Engineer: An arginine juts from a strand of our target, bacterial small ribosomal subunit protein uS5, beside a hydrophobic patch.

The target sequence is: MITNDEFENEIIDIRRVSKVTKGGRNLKFRVTIVIGDRKGHVGVGVGSTTEIPRAIQQAIRDAKKNLIDVPLDGGTIPHEIIGKFKAGRVLLKPAHPGTGIIAGVTVGAICRLAGIRDILTKSIGTTNPLTLSRAAIDGLSRMRSKEEVESLRGKIGEEKDVPAEVSNAA

The starting minibinder is: DLEDVIDEPLRELRRRLHRMPYSQQAAYLEHMVEVLQEIADSDETAEEKIARYRRTARAFLREHGLDFLADQ

A model of the two together, with the target as the first chain:
């Protein structure tokens, strides 16, 4: 179980989600939060209430239920991938040390709290922070570790270096 | 109208959240959302409500060493 002491929070969006009427205590807000340990664990969650402390705690609990593990390759990701959610697409590409995080606010927060130091990103199809954050999480959640990728290449070499009983690329 | 009076300050709040130290985001958000709720209840004009929001935000930012955000 991961405790609050190990995770950092960043509030990446707040939206009004109720009609505005006279009677401000009826105003309801949705807060979108990224949590992460900078060690490959990151999650995005939402909370909606009329009281901000409760919305924040709700969002943190939600993010913890949706944590992913991002395999890191030093300060970057092991390979490129496109994350997708609704109309949102987020291209995620490895980058050399010193590049920094090239991302908008939403995707940048996720990368930073995941512990990524160098990455190139491009967001397409929407500007909605929640949609973009979920697209980024989709891409990062499908990331394969460097070791996993190299193991798959080894297996491909054994199975697909053809046929005729073949030259496994040993 | 009243939605514009709430949503314009809310847009400013979102912009500032991205530029402030993470440890202060929750306190800032809680404080300023309470101000928005008070403004929604008040008989002030739209101009007075926005001015009150901005005055309160500047006071908070200055008290917490975040003056550089007040003009942005």
């Amino acid at each position: 179980m991961i405790t609050n002491d190990e995770f950092e929070n960043e509030i990446i969006d707040i939206r009004r989600v109720s009609k505005v009427t006279k009677g401000g205590r009826n105003l309801k807000f949705r807060v979108t939060i990224v949590i992460g340990d900078r060690k490959g664990h990151v999650g995005v969650g939402v909370g909606s209430t009329t009281e901000i402390p409760r919305a924040i705690q709700q969002a943190i609990r939600d993010a913890k239920k949706n944590l992913i593990d991002v395999p890191l390759d030093g300060g970057t990701i092991p390979h490129e991938i496109i994350g997708k959610f609704k109309a949102g697409r987020v291209l995620l590409k490895p980058a050399h040390p010193g590049t920094g995080i090239i991302a908008g606010v939403t995707v940048g927060a996720i990368c930073r709290l995941a512990g990524i130091r160098d990455i190139l990103t491009k967001s397409i199809g929407t500007t909605n922070p929640l949609t973009l954050s979920r697209a980024a999480i989709d891409g990062l959640s499908r990331m394969r570790s460097k070791e996993e990728v190299e193991s798959l290449r080894g297996k491909i070499g054994e199975e697909k270096d053809v046929p005729a009983e073949v030259s496994n690329a040993a | 109208d009243l939605e514009d009076v709430i949503d314009e300050p809310l847009r400013e709040l979102r912009r500032r959240l991205h530029r402030m130290p993470y440890s202060q985001q929750a306190a800032y958000l809680e404080h300023m959302v309470e101000v928005l709720q008070e403004i929604a209840d008040s008989d002030e004009t739209a101009e007075e409500k926005i001015a009150r929001y901005r005055r309160t935000a500047r006071a908070f930012l200055r008290e917490h060493g975040l003056d550089f955000l007040a003009d942005q």

Analyst: Every structure and binding effect here is computed, not measured. Each trial is compared with the template, the best design so far.

Engineer: The first swap puts tryptophan in place of the binder's Glu3, which lies in helix 1 against target Arg16 and Val20. Would this variant outcompete the template?

Analyst: No, it is predicted to lose badly. It has no reliable placement on the target, perhaps because an acid suits that arginine better than a bulky ring does.

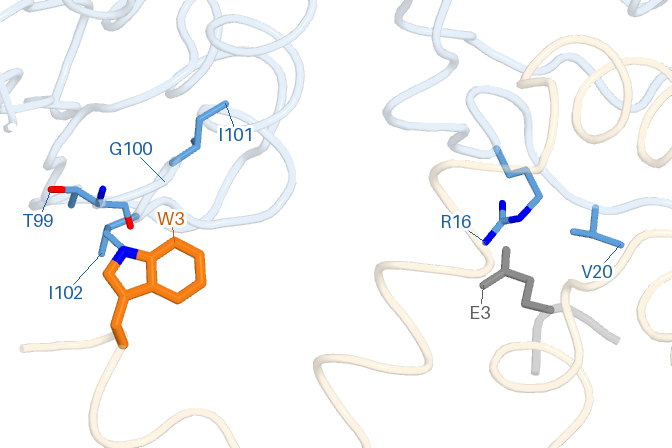
Tryptophan (orange) in place of binder Glu3 (gray), overlaid on the template's pose near target Arg16 and Val20 (blue). Here and below, any dashes link polar atoms that lie close in one sampled model; the description keeps to bonds found in a majority of the models.

Engineer: Next come aspartate in place of Leu36, in helix 2, and glutamine in place of Asp43, in a loop. The leucine grazes target Leu27 and Phe29, while Asp43 forms a salt bridge with target Lys22. Where does this variant land?

Analyst: Far below the template in the predictions, with no dependable contacts. Either a charge beside hydrophobic residues or the missing salt bridge could be responsible.

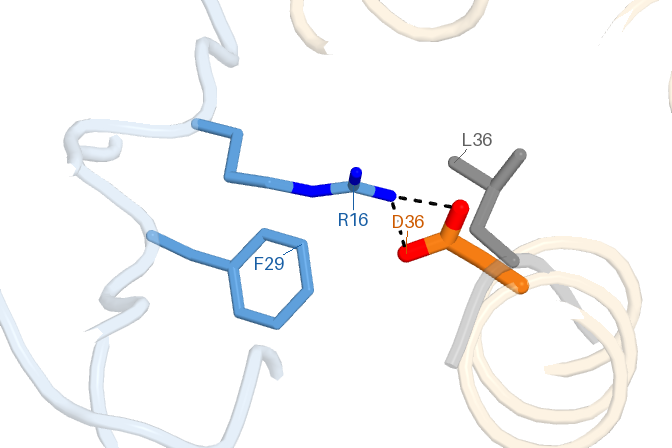
Aspartate in place of binder Leu36, with target Arg16 and Phe29.

Engineer: Take glutamine in place of Leu2 and lysine in place of Tyr22. The leucine, in helix 1, touches target Val20 and Thr21. The tyrosine, in helix 2, touches target Glu10 and hydrogen-bonds to Arg112. Is the pair predicted to strengthen or weaken binding?

Analyst: Predicted to weaken it greatly, leaving the binder's position uncertain. Both swaps may sacrifice nonpolar packing, but their effects cannot be separated.

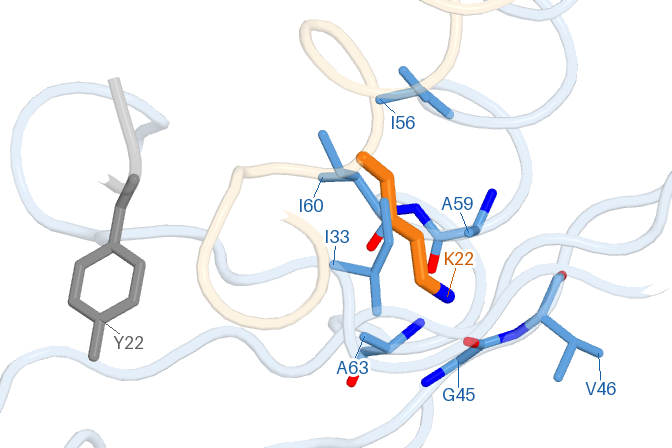
Lysine in place of binder Tyr22, overlaid on the template's pose near target Ile33, Ile56 and Ile60.

Engineer: Binder Asp7, in helix 1, makes a salt bridge with target Arg16. What's the likely effect of serine in its place?

Analyst: A large loss in predicted binding, with no clear docking. Serine is neutral, so the lost charge pairing is a plausible cause.

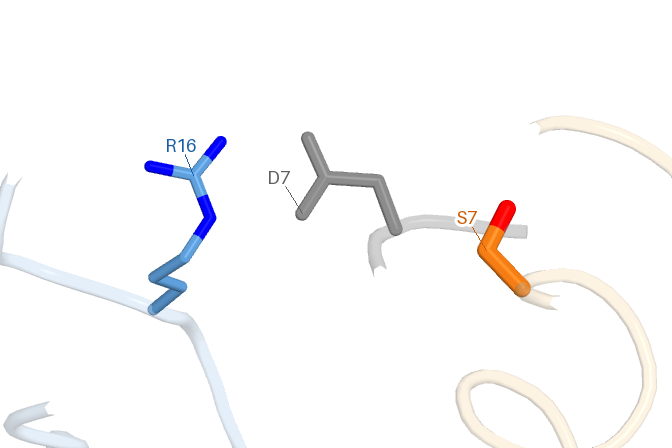
Serine in place of binder Asp7, overlaid on the template's pose beside target Arg16.

Engineer: Would the binder bind better or worse with tyrosine in place of that same salt-bridging Asp7?

Analyst: Much worse, the prediction says, and again no convincing complex forms. An aromatic ring can stack on arginine, but these two swaps suggest that the negative charge matters.

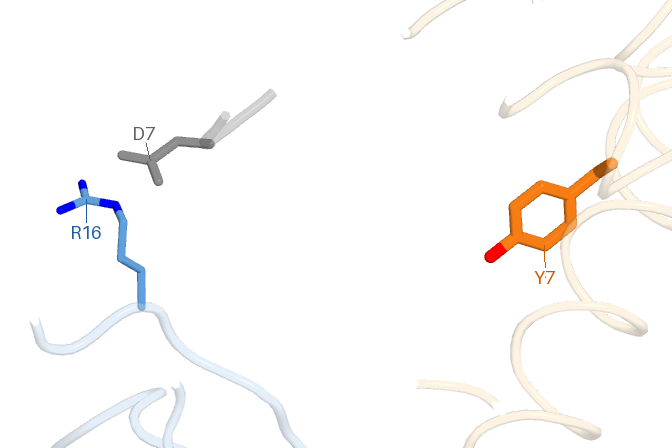
Tyrosine in place of binder Asp7, overlaid on the template's pose beside target Arg16.

Engineer: How does methionine in place of Asp43, the binder's loop partner for target Lys22, change affinity?

Analyst: It is expected to lower it sharply, and the pose becomes unreliable. Methionine, like glutamine earlier, cannot form a salt bridge, which probably explains the drop.

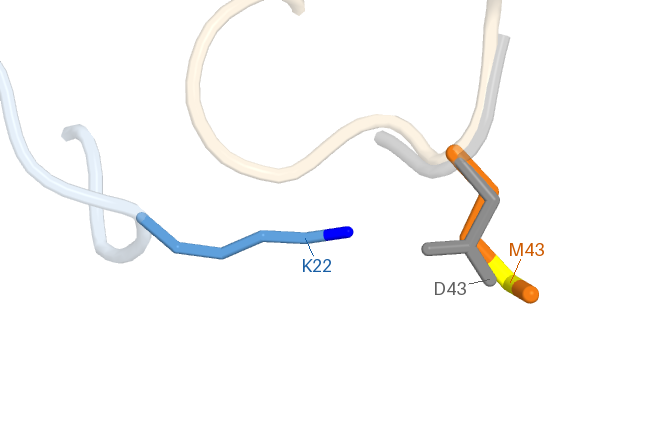
Methionine in place of binder Asp43, overlaid on the template's pose beside target Lys22.

Engineer: Binder His18, in helix 1, rests against target Ile12 and Val105. Would a variant with tyrosine in its place outcompete the template?

Analyst: No, it is predicted to fall far behind. Its contacts cannot be trusted, though the larger ring may simply fit poorly.

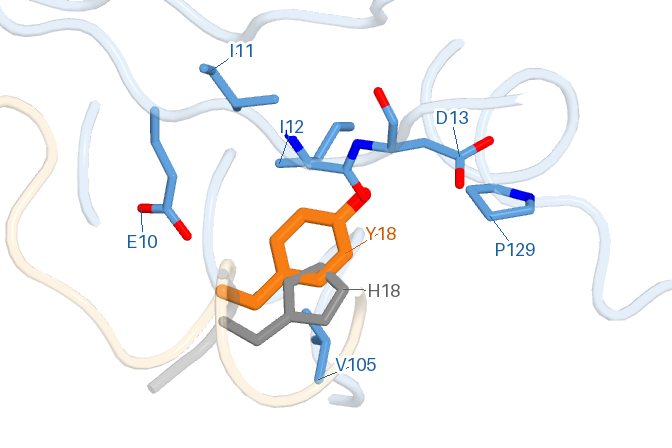
Tyrosine in place of binder His18, overlaid on the template's pose near target Ile12 and Val105.

Engineer: Now valine in place of Glu30, which leans from helix 2 onto target Ile52 and Pro53. Where does that land?

Analyst: Far below the template, as modelled, with no settled pose. The contacts don't explain it, since those hydrophobic neighbours look compatible with valine.

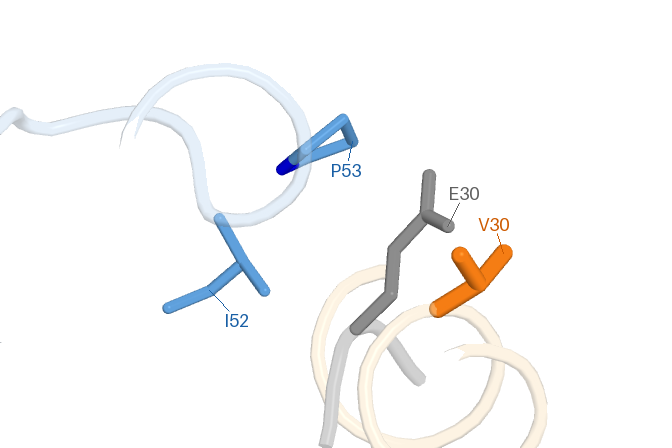
Valine in place of binder Glu30, overlaid on the template's pose near target Ile52 and Pro53.

Engineer: Binder Leu10, in helix 1, nestles among target Ile14, Arg15, Arg16 and Phe29. Is tryptophan in its place predicted to strengthen or weaken binding?

Analyst: Predicted to weaken it severely, with no credible placement. Leucine already sits close to those strands, so a double ring may push the helix away.

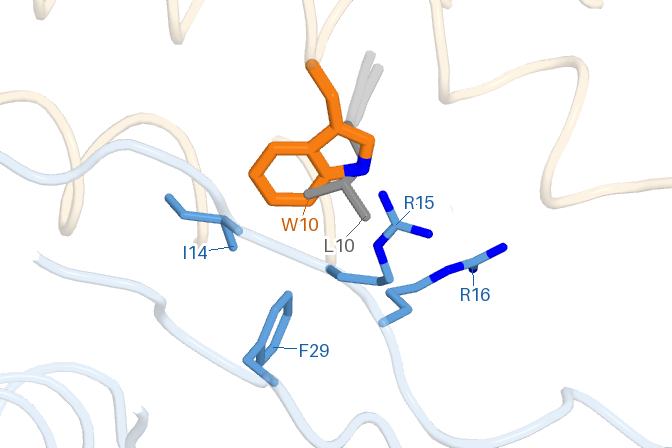
Tryptophan in place of binder Leu10, with target Ile14, Arg15, Arg16 and Phe29.

Engineer: What's the likely effect of tryptophan in place of His18, the binder's contact with target Ile12 and Val105?

Analyst: A large loss in computed binding, and the docking is again unresolved. Together with tyrosine, it suggests that this spot tolerates big aromatics poorly.

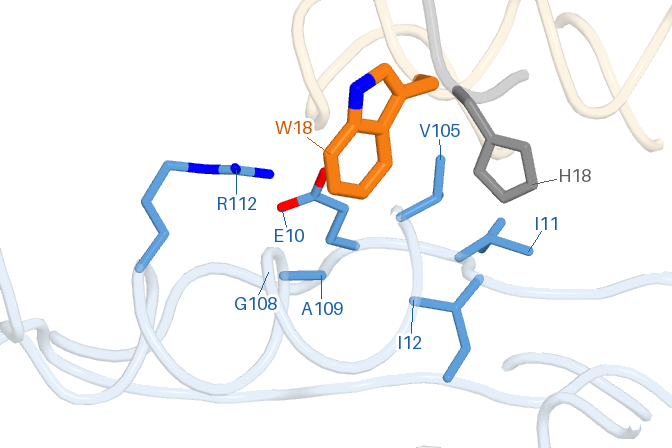
Tryptophan in place of binder His18, with target Ile12, Val105 and Arg112.

Engineer: Binder Asp41, in helix 2, touches target Gly23 and hydrogen-bonds to the backbone there and at Gly24. Would binding be better or worse with alanine in its place?

Analyst: Better, by prediction, so this becomes the template. Alanine only brushes target Lys22, Gly23 and Gly24. Elsewhere, binder Glu3 gains a salt bridge with target Arg16, binder Tyr22 trades target Glu10 and Arg112 for Asn9 and Ile11, and binder Leu29 loses target Ile52. Alanine favors helices and avoids burying a charge, which may outweigh the lost hydrogen bonds.

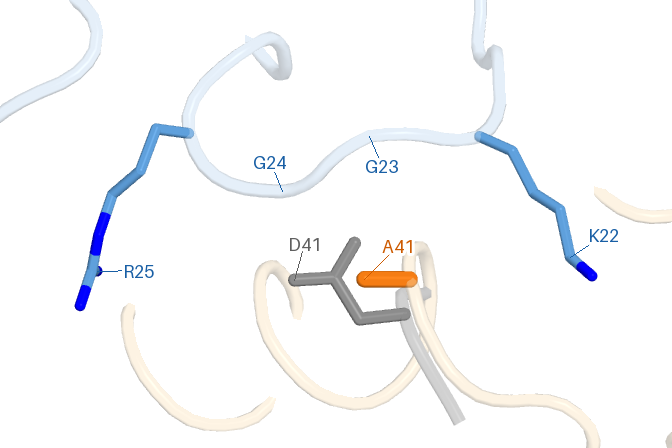
Alanine in place of binder Asp41, with target Lys22, Gly23, Gly24 and Arg25.

Engineer: In helix 2, consider valine in place of Ala26 and threonine in place of Glu30. The alanine skims target Ile11 and Ile56, and the glutamate meets target Ile52 and Pro53. How does the pair change affinity?

Analyst: It is expected to raise it, and both swaps join Ala41 in the template. The valine presses against target Ile56, the threonine keeps target Pro53, and binder Leu29 regains target Ile52. Fuller hydrophobic packing may be the reason, though neither swap can take the credit alone.

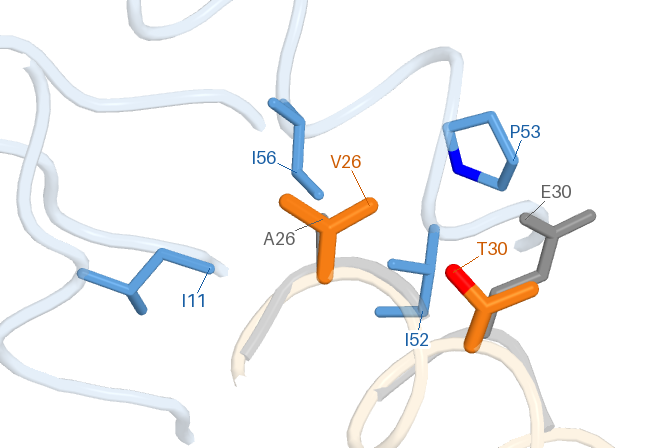
Valine in place of binder Ala26 and threonine in place of Glu30, with target Ile11, Ile52, Pro53 and Ile56.

Engineer: The binder's own Arg16, in helix 1, has no lasting contact with the target. Would a variant with lysine in its place outcompete the template?

Analyst: Plausibly not; the predictions look evenly matched, so the template stays. Lysine keeps the charge and doesn't engage the target either, which likely explains the tie.

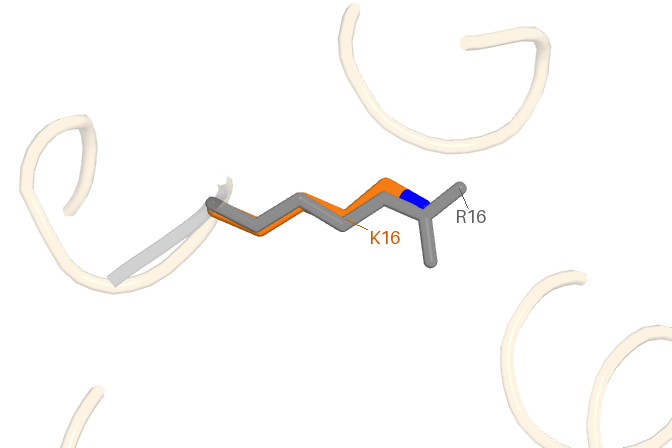
Lysine in place of binder Arg16, with no target residue near enough to draw.

Engineer: Now arginine in place of His18, which currently touches target Val105, and phenylalanine in place of Tyr22, which touches target Asn9 and Ile11. Where does this variant land?

Analyst: Below the template in the predictions, so neither swap is kept. Both positions retain their partners and phenylalanine adds target Ile56, but binder Leu29 loses target Ile11. That loss may matter, and either swap could cause it.

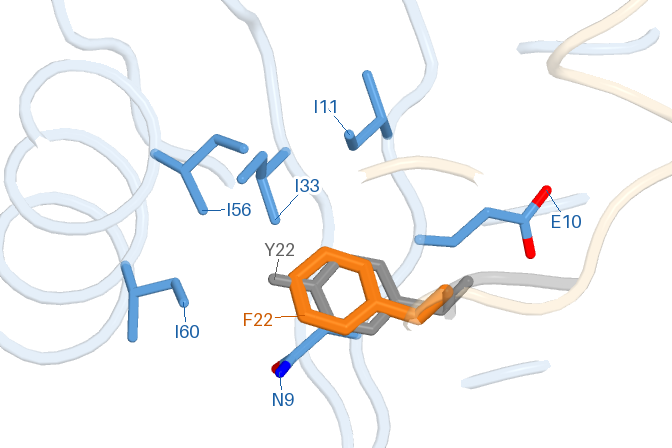
Phenylalanine in place of binder Tyr22, with target Asn9, Ile11 and Ile56.

Engineer: Take isoleucine in place of Gln37 and threonine in place of Ser42. The glutamine, in helix 2, lies against target Arg25 and Leu27 and hydrogen-bonds to the latter's backbone. The serine, in a loop, just reaches target Lys22. Is the pair predicted to strengthen or weaken binding?

Analyst: Predicted to weaken it greatly, leaving no trustworthy pose. Isoleucine's side chain cannot make that hydrogen bond, a possible cause, although threonine may contribute.

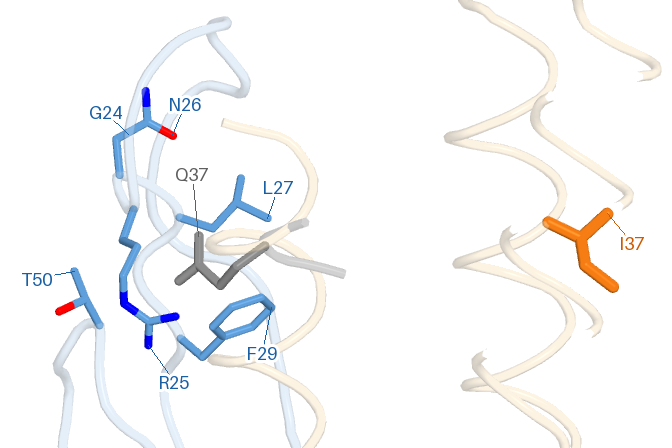
Isoleucine in place of binder Gln37, overlaid on the template's pose near target Arg25 and Leu27.

Engineer: Which design is best overall?

Analyst: The one carrying Val26, Thr30 and Ala41, predicted to bind far better than the start, with a confidently modelled interface: DLEDVIDEPLRELRRRLHRMPYSQQVAYLTHMVEVLQEIAASDETAEEKIARYRRTARAFLREHGLDFLADQ

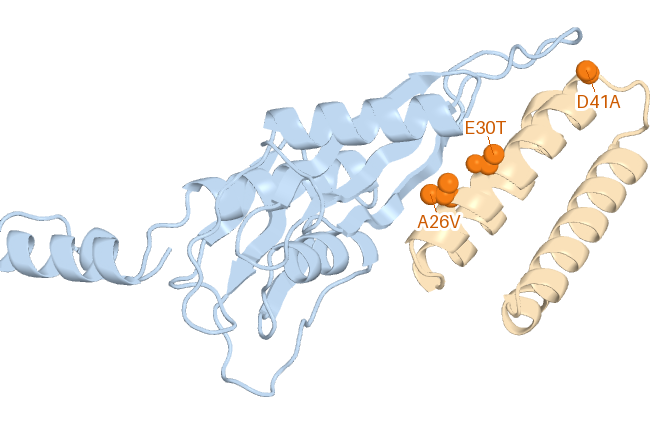
The final complex, with the target pale blue, the binder pale orange and the changed side chains as orange spheres.

Engineer: What does this target want from a binder?

Analyst: The predictions favor a hydrophobic centre of moderately sized side chains. Binder Leu10, Leu29, Val33 and Leu36 cover the patch formed by target Ile11, Ile14, Phe29 and Ile52. Binder Val26 reaches target Ile56, while binder Leu2 and Ile6 cover target Val20.

Around that centre, they favor acids facing the target's bases: binder Glu3 and Asp7 at Arg16, Glu34 at Arg25, and Asp43 at Lys22. Binder Arg14, Gln25 and Gln37 hydrogen-bond to the target's backbone, though no trial isolates their value. Small, neutral alanine suits binder position 41, and threonine suits position 30 when paired with Val26.

They disfavor removing the binder's acids at positions 3, 7 and 43, putting large aromatics at 10 or 18, and introducing valine alone at 30.